The target is a bacterial transcriptional activator domain-containing protein.

Target sequence: MTRALEKGRVLLDSLPYPERPDNHFVVDPDKFDFYAMDCYRLIGDDSLAEMHATEIIRKTTAPDGTSQSPMRTAEATLTLAVVEARRGDLDQSLVYADQALAIDRRSRPSLLLIGTELDGELRQRYPRDSLATEFRQSLVAATA

Starting binder sequence: GMTIEDFQELFREFARPLTSPESIAALFVPFRRMLRDSGLASEEDFRRLDEAYREVMEEFRRNN

Co-folded model of the target and the binder:
């Protein structure tokens, strides 16, 4: 398992940059962190998911603290909430969750998808914590 | 960059630890998006990626 995941990481890390003239696929380096974040979050590599999410937040946040790409910033912040929930830090998870949902947005498929993943993690790991289980209500309210 | 064969293998490697059909389907979304966004993929390339997805899903169902 660990060696198979390492092979996958090597292949994924090669996508943003052409290595040979004959290669068919070059991933836009500006989009690479978004794809990697989603993939690593979904397979449960929390360290790599966190690394890419943090880089997205850095790239999309202006020096004055405003986001130049609010949806992408929100998706990355929700990914950090998932990582913290898995890691056992409910308080930090809910801080990230609140930050992500504070972005004024129309309902978005990817934000709802990651938010539903977070809801699942919170219910599984913190089933008796009312703040954790009430997250679903916040998600519905923010995406309605 | 990589060939479509490399991309199929990448999907298989990332899908291997997944434990539900829902998570495998969710992983396929960014993979198909990566191929589309490359701007270089042919209809054959999409068909081959779809084949890898179907094969992974079928193997998962046989083992579960």
């Amino acid at each position: 398992m660990t060696r198979a995941l390492e092979k996958g990481r090597v292949l994924l890390d090669s996508l943003p940059y052409p290595e040979r003239p004959d290669n068919h696929f070059v991933v836009d380096p500006d989009k690479f962190d978004f794809y990697a974040m989603d993939c690593y979050r979904l397979i449960g590599d929390d360290s790599l998911a966190e690394m890419h999410a943090t880089e997205i937040i850095r790239k999309t946040t202006a020096p004055d603290g405003t986001s130049q790409s609010p949806m992408r910033t929100a998706e990355a912040t929700l990914t950090l909430a998932v990582v913290e929930a898995r890691r056992g830090d409910l308080d930090q998870s809910l801080v990230y969750a609140d930050q992500a949902l504070a972005i004024d947005r129309r309902s978005r498929p990817s934000l709802l998808l990651i938010g539903t993943e977070l809801d699942g993690e919170l219910r599984q790991r913190y089933p008796r914590d009312s703040l954790a289980t009430e997250f679903r209500q916040s998600l519905v309210a923010a995406t309605a | 960059g990589m060939t479509i064969e490399d991309f199929q293998e990448l999907f298989r490697e990332f899908a291997r630890p997944l434990t539900s059909p829902e998570s495998i389907a969710a992983l396929f979304v960014p993979f198909r998006r990566m191929l589309r966004d490359s701007g270089l993929a042919s209809e054959e390339d999409f068909r081959r990626l779809d084949e890898a997805y179907r094969e992974v899903m079928e193997e998962f169902r046989r083992n579960n």

All structures and binding outcomes described here are computed predictions, not measurements.

The first step gave the binder leucine in place of Phe7, methionine in place of Phe14 and valine in place of Arg33. Predicted affinity was essentially unchanged, so the starting design remained the incumbent. The pose shifted: position 7 moved from target Leu15 to Phe25, and position 14 left target Gly8, Leu12, Cys39, Tyr40 and Ile43 for Phe32. Valine kept the contact with target Tyr35 but could not keep arginine's salt bridge to Asp38. New packing may have offset these losses.

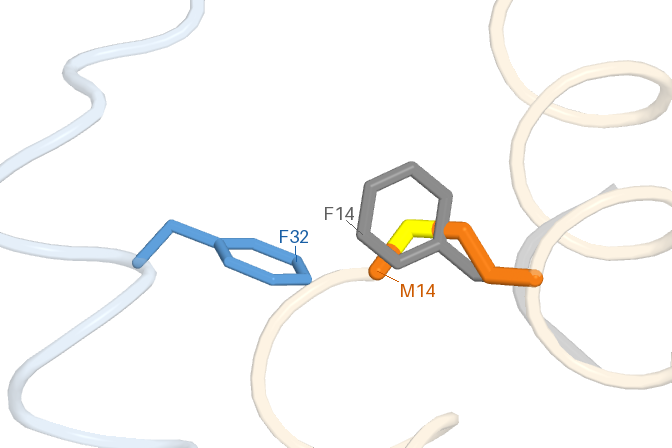
Methionine in place of Phe14 near target Phe32, with the old binder laid onto the new pose; old side chains are gray, new ones orange and target residues blue. The close-ups each come from a single predicted structure, whose polar contacts are dashed; the discussion ignores those that don't recur across predictions.

Next came histidine in place of Gly1, with tyrosine in place of both Leu10 and Pro17. Predicted affinity decreased sharply, and no reliable pose emerged. In the incumbent, Gly1 made a backbone hydrogen bond to target Tyr17, Leu10 lay against target Gly8, Leu11 and Leu12, and Pro17 touched target Leu5. Any of the new rings could have crowded these sites.

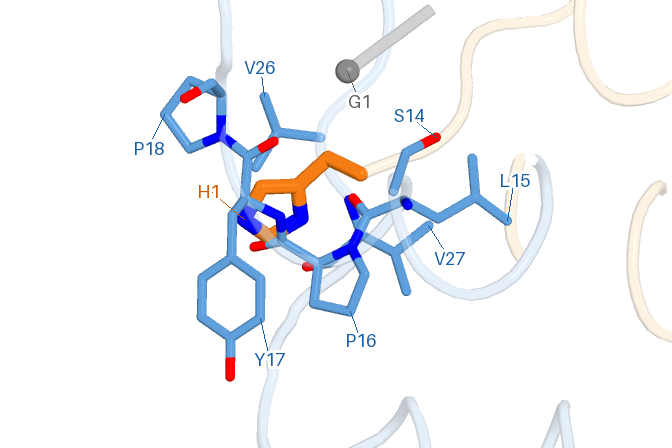
Histidine in place of Gly1, overlaid on the earlier pose near target Leu15, Tyr17 and Val26.

Leucine in place of Ala26 and proline in place of Leu35 brought a large decrease in predicted affinity. The binder could no longer be placed with confidence. Its Ala26 had rested on target Leu42, and its Leu35 on target Phe25. Proline lacks the backbone hydrogen that a helix needs, so damage to the second helix is plausible, though the leucine may also have contributed.

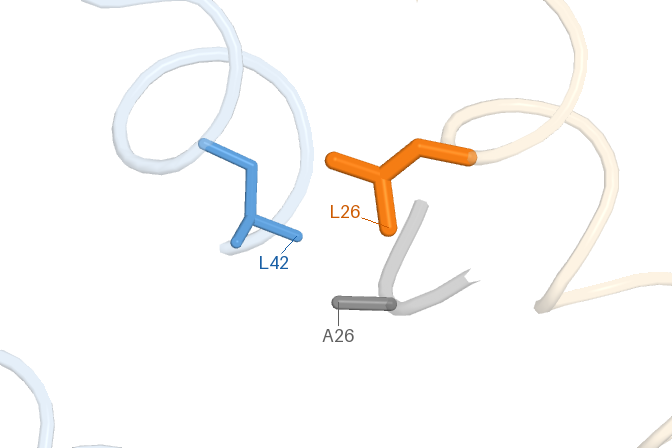
Leucine in place of Ala26, overlaid on the earlier pose beside target Leu42.

With lysine in place of Leu10 and glycine in place of Leu40, predicted affinity decreased and the pose became uncertain. Lysine brought a charge to a position that had faced target Gly8, Leu11 and Leu12, none of which could balance it. The binder's Leu40 had only grazed target His24, but glycine may have loosened its loop.

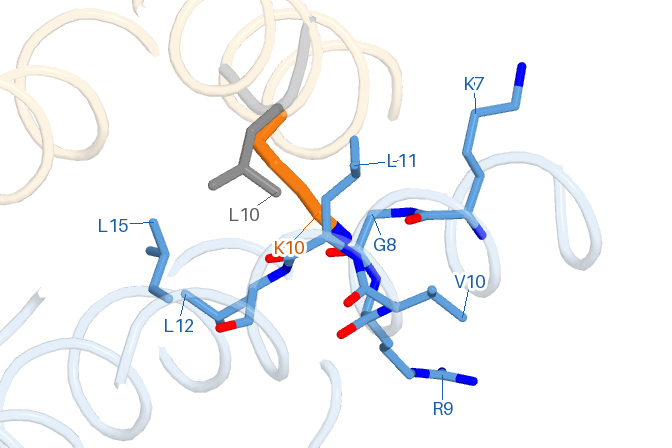
Lysine in place of Leu10, overlaid on the earlier pose near target Gly8, Leu11 and Leu12.

The following step put tyrosine in place of Leu10 and histidine in place of Phe14. Predicted affinity decreased steeply. The binding mode was unresolved, but both original residues had met largely nonpolar surface, with Phe14 reaching target Cys39, Tyr40 and Ile43. Burying polar groups is costly without hydrogen-bond partners, which may have been the difficulty here.

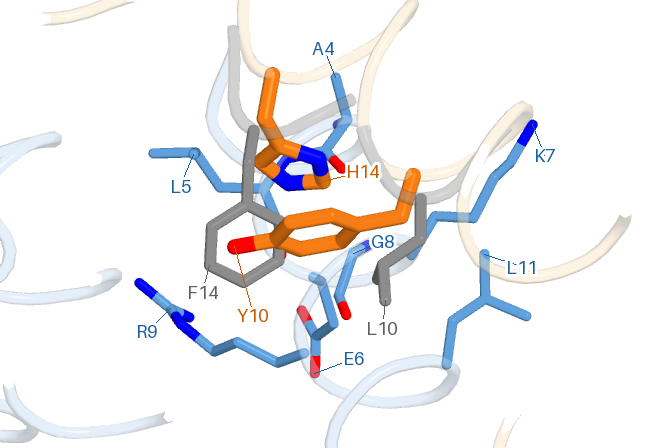
Histidine in place of Phe14 and tyrosine in place of Leu10, overlaid on the earlier pose near target Leu5, Gly8 and Leu11.

Serine in place of Met34, together with valine in place of Ala41, also decreased predicted affinity greatly and left no dependable pose. Methionine's long, flexible side chain had lain against target Tyr35, a contact that short, polar serine would struggle to reproduce. Binder Ala41 had hardly reached target Phe25, and the effect of enlarging it could not be separated out.

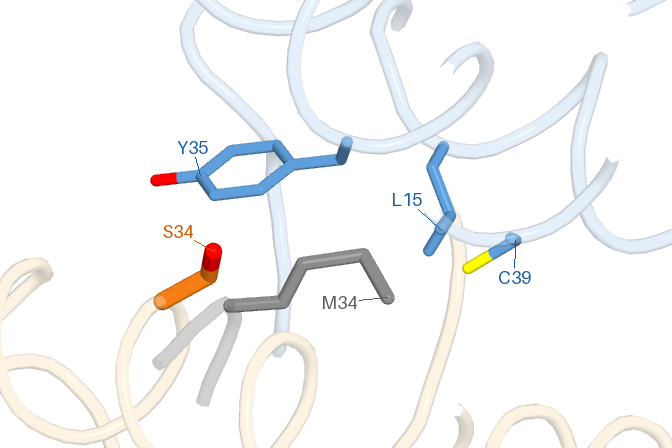
Serine in place of Met34, overlaid on the earlier pose near target Leu15, Tyr35 and Cys39.

Another step combined phenylalanine in place of Leu10, histidine in place of Arg33 and tyrosine in place of Met34. The decrease in predicted affinity was large, with no convincing placement of the binder. Both Arg33 and Met34 had packed against target Tyr35, and Arg33 had also paired with target Asp38. Histidine is shorter and mostly uncharged, and rigid rings may have fitted less readily than the flexible chains they replaced.

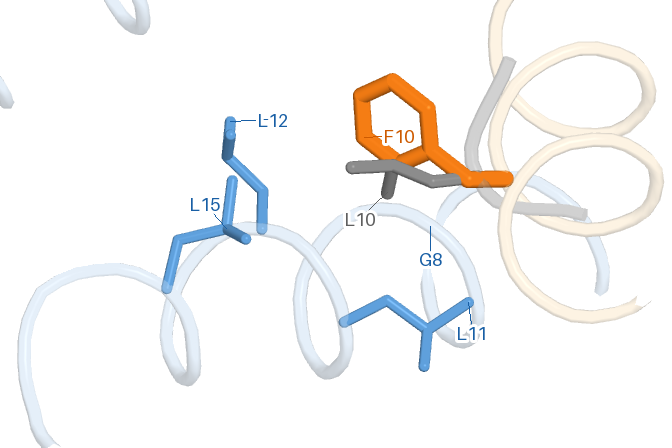
Phenylalanine in place of Leu10, overlaid on the earlier pose near target Gly8, Leu11, Leu12 and Leu15.

When the binder took leucine in place of Thr3, tyrosine in place of Leu35 and asparagine in place of Asp37, predicted affinity decreased markedly. No pose was trustworthy. Asp37 had formed a salt bridge with target Lys31 and a hydrogen bond with target Tyr35, and neutral asparagine could preserve at most the latter. Tyrosine also added bulk where Leu35 had met target Phe25, while Thr3 had only brushed the surface.

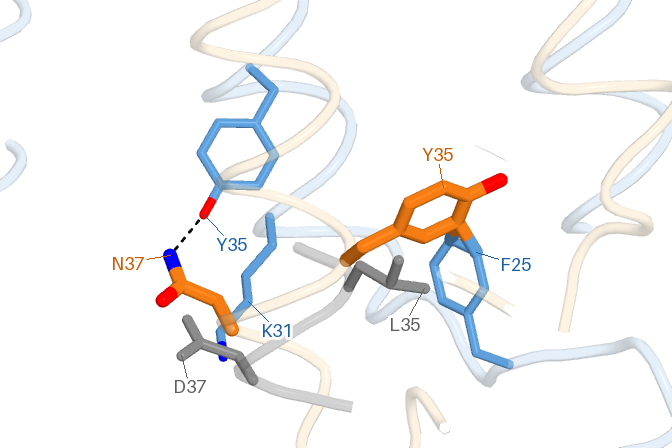
Asparagine in place of Asp37 and tyrosine in place of Leu35, with target Phe25, Lys31 and Tyr35.

Tyrosine in place of both Leu10 and Ala26 was then tested with leucine in place of Ala41. Predicted affinity again decreased greatly, and the complex had no well-defined arrangement. Each mutation enlarged a side chain already near the target, at its Leu11, Leu42 and Phe25 respectively, so crowding was a possible cause.

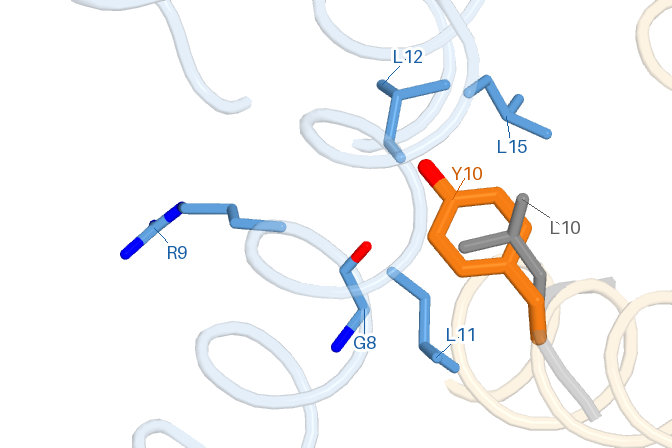
Tyrosine in place of Leu10, overlaid on the earlier pose near target Gly8, Leu11 and Leu12.

Pairing lysine in place of Leu10 with glutamine in place of Glu13 produced a steep decrease in predicted affinity and no credible pose. Glu13 had packed on target Ala4 without forming a salt bridge. Lysine had now appeared in two weaker variants, suggesting that charge was unwelcome beside target Leu11 and Leu12, although it was never tested alone.

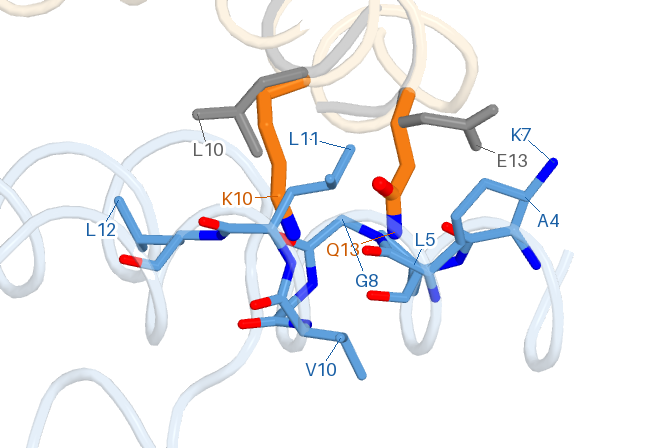
Lysine in place of Leu10 and glutamine in place of Glu13, overlaid on the earlier pose near target Ala4, Gly8, Leu11 and Leu12.

The next step introduced serine in place of Gly1, lysine in place of Pro17 and valine in place of Pro30. Predicted affinity increased, and this variant became the incumbent. Position 1 traded its backbone bond to target Tyr17 for packing on His24, position 17 moved from target Leu5 to Ile43, and position 30 went from target Asp38 and Cys39 to Tyr35 and Asp38. Binder Asp37 added packing on target Lys31, while Phe14 let go of target Gly8 and Leu12. Removing two helical prolines may have steadied the binder, but no single mutation could be credited.

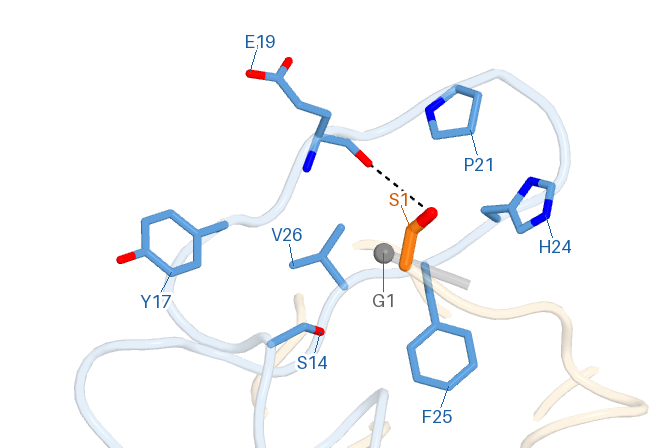
Serine in place of Gly1, near target Tyr17, His24, Phe25 and Val26.

Glutamate in place of both Gln8 and Arg36 increased predicted affinity further, and both mutations were carried forward. Neither position touched the target consistently before or after, so the contacts did not explain the gain. An effect of the added negative charge on the binder's helices or long-range electrostatics was possible.

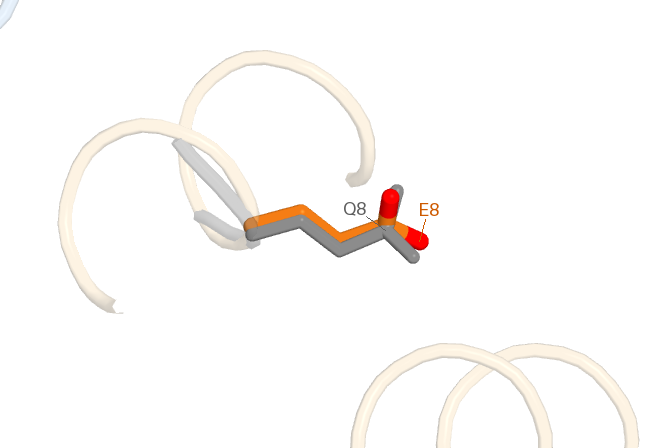
Glutamate in place of Gln8, with no target residue close enough to be drawn.

The new incumbent then received isoleucine in place of Ser23, threonine in place of Ser42 and glutamate in place of Arg61. Predicted affinity decreased sharply. Isoleucine packed on target Leu42, which serine had only skimmed, threonine grazed target His24, and position 61 stayed clear of the target. Elsewhere, binder Phe14 exchanged target Tyr40 for Gly8, Lys17 lost target Ile43, and Asp37 lost its packing on target Lys31. Those losses may have outweighed the new contacts.

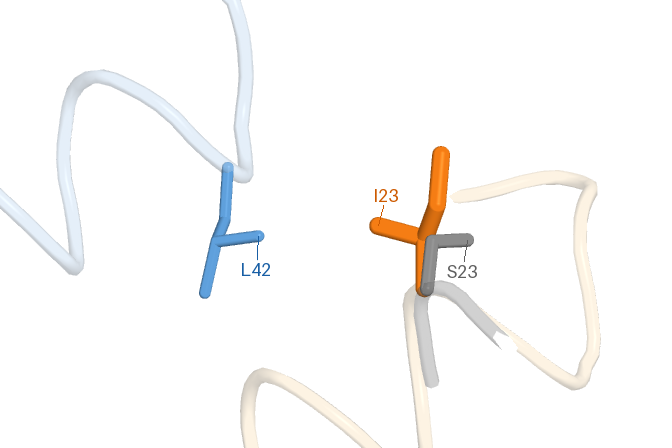
Isoleucine in place of Ser23, beside target Leu42.

Isoleucine in place of Leu10, leucine in place of Phe14 and phenylalanine in place of Leu18 led to a large decrease in predicted affinity. The pose could not be established. In the incumbent, Leu10 touched target Gly8 and Leu12, Phe14 covered target Leu5, Cys39, Tyr40 and Ile43, and Leu18 met target Leu42 and Ile43. All three positions stayed hydrophobic, so shape probably mattered as well as greasiness.

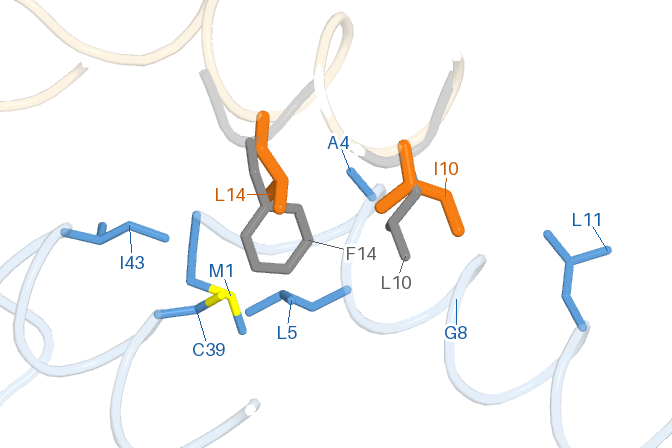
Leucine in place of Phe14 and isoleucine in place of Leu10, near target Leu5, Gly8, Cys39 and Ile43.

Isoleucine in place of Ser23 and threonine in place of Ser42 returned, now with alanine in place of Leu18 and valine in place of Ala52. Predicted affinity increased, and all four entered the incumbent. Alanine gave up leucine's contacts with target Leu42 and Ile43, but Ile23 packed on the former and binder Leu27 reached the latter. Ser1 also gained target Val26, while positions 42 and 52 made no lasting contact. Shrinking position 18 may have made room for the second helix. The two returning mutations had earlier been part of a steep decrease, so that loss depended on their context, perhaps on Glu61 or the retained Leu18.

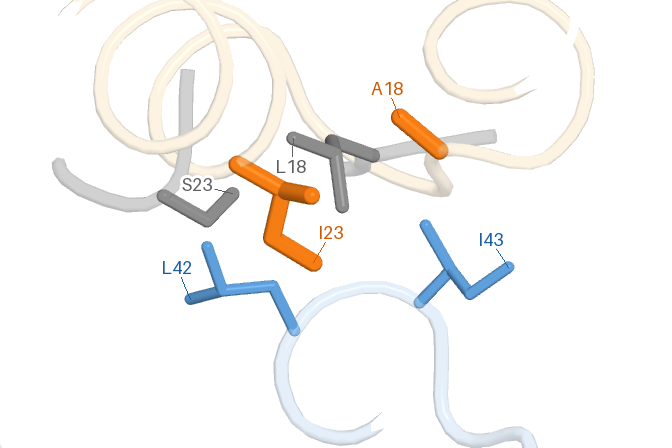
Alanine in place of Leu18 and isoleucine in place of Ser23, with target Leu42 and Ile43.

With histidine in place of Phe7 and isoleucine in place of Leu27, predicted affinity held about level, and the incumbent stayed. Histidine preserved the ring contact with target Phe25. Isoleucine kept target Leu42 but lost Cys39 and Ile43, and binder Ser1 lost target Val26. These contacts were apparently dispensable in this combination.

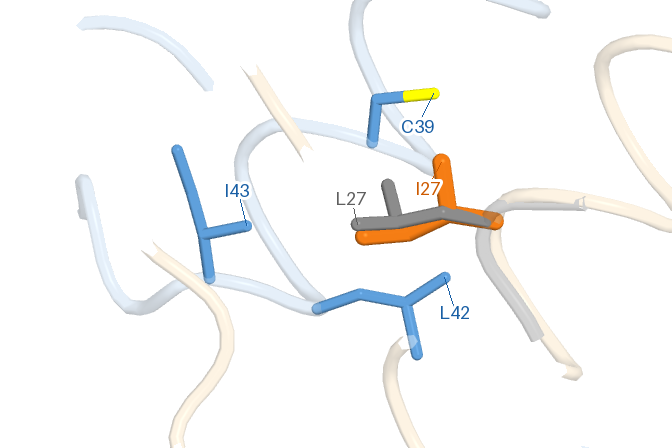
Isoleucine in place of Leu27, with target Cys39, Leu42 and Ile43.

A step with phenylalanine in place of Met2, proline in place of Phe14 and asparagine in place of Asp37 decreased predicted affinity greatly, leaving no reliable pose. Met2 had held target Phe25 through packing and a backbone hydrogen bond. Proline removed the ring facing target Cys39, Tyr40 and Ile43 and risked kinking the first helix, while asparagine removed the charge that paired with target Lys31. Any of these could have been costly.

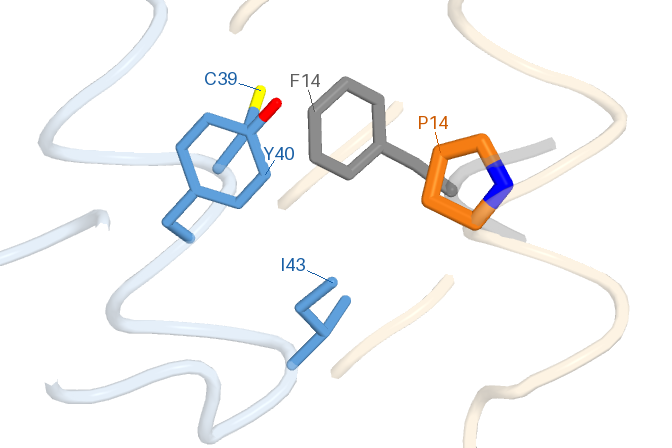
Proline in place of Phe14, overlaid on the earlier pose near target Cys39, Tyr40 and Ile43.

Tyrosine in place of Phe7 and leucine in place of Phe14 gave a large decrease in predicted affinity. Tyrosine still packed on target Phe25, but leucine touched only target Leu5 and Cys39, leaving Tyr40 and Ile43. Binder Ser1, Met2 and Phe31 lost packing, although Leu10, Ala41 and Asp45 gained some. Leucine may have filled the site less well than phenylalanine, but tyrosine could have shared the blame.

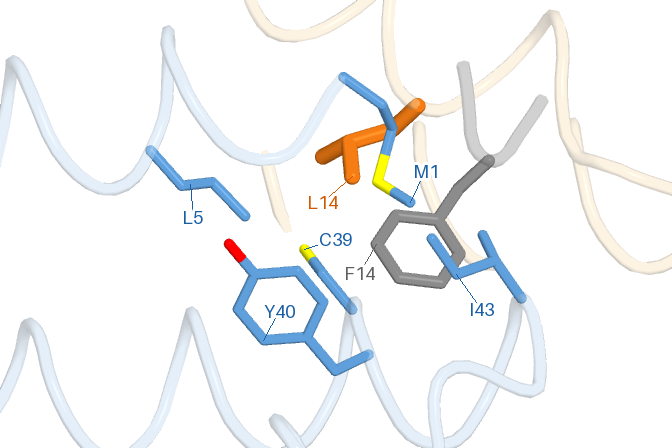
Leucine in place of Phe14, with target Leu5, Cys39, Tyr40 and Ile43.

Tyrosine in place of Phe7 was also combined with asparagine in place of Ile23 and arginine in place of Ala26. Predicted affinity decreased, and the incumbent was kept. Asparagine swapped packing on target Leu42 for a hydrogen bond to its backbone, and arginine kept Leu42 while adding a salt bridge to target Glu117. Such polar contacts compete with water and may not have repaid the lost hydrophobic packing. Tyr7 stayed on target Phe25, but binder Met2 again lost its packing there, even as Leu40 and Asp45 gained some.

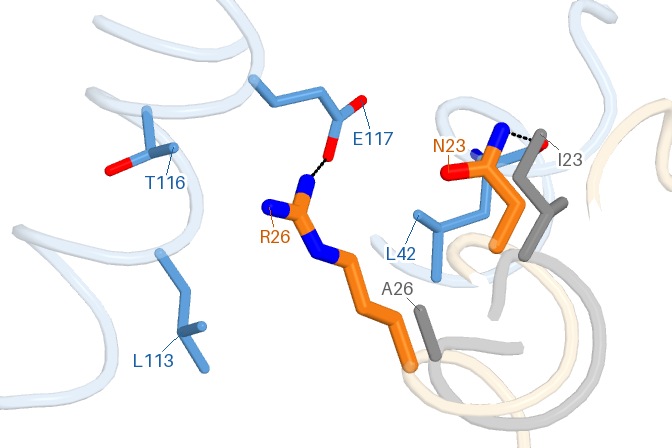
Arginine in place of Ala26 and asparagine in place of Ile23, with target Leu42, Leu113, Thr116 and Glu117.

The best design overall carried Ser1, Glu8, Lys17, Ala18, Ile23, Val30, Glu36, Thr42 and Val52. Its predicted affinity was far higher than that of the starting binder, and its interface was modelled with confidence.

Final binder sequence: SMTIEDFEELFREFARKATSPEIIAALFVVFRRMLEDSGLATEEDFRRLDEVYREVMEEFRRNN

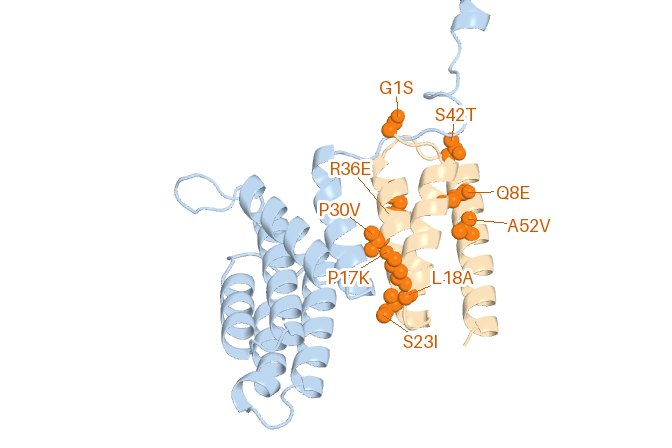
The whole final complex, with the target pale blue, the binder pale orange and side chains that differ from the start as orange spheres.

For this target, the predictions favored hydrophobic cover over its Cys39, Tyr40, Leu42 and Ile43. The binder supplied this with Phe14, Ile23, Ala26, Leu27, Phe31 and the carbon chain of Lys17, alongside a small residue at position 18. At position 14, methionine was tolerated in a shifted pose, whereas histidine, leucine and proline appeared only in much weaker variants.

The target's loop was met by backbone hydrogen bonds from binder Met2 to its Phe25 and from binder Ile4 to its Asn23. Binder Met2, Phe7 and Leu35 packed on target Phe25, and binder Val30 and Met34 on target Tyr35. Around these patches, the favored design matched charges: binder Asp37 with target Lys31, Arg33 with target Asp38, and Asp45 with target Arg20. The Arg33 bridge was lost once without an overall cost, while both variants lacking Asp37 were much weaker.

The predictions leaned against helical prolines, larger residues at position 26, tyrosine at position 7 and polar replacements for the packing residues at 23 and 34. They also disfavored every variant that replaced Leu10, although it made no steady contact in the final complex. Because mutations always came in groups, these preferences remain inferences about individual positions.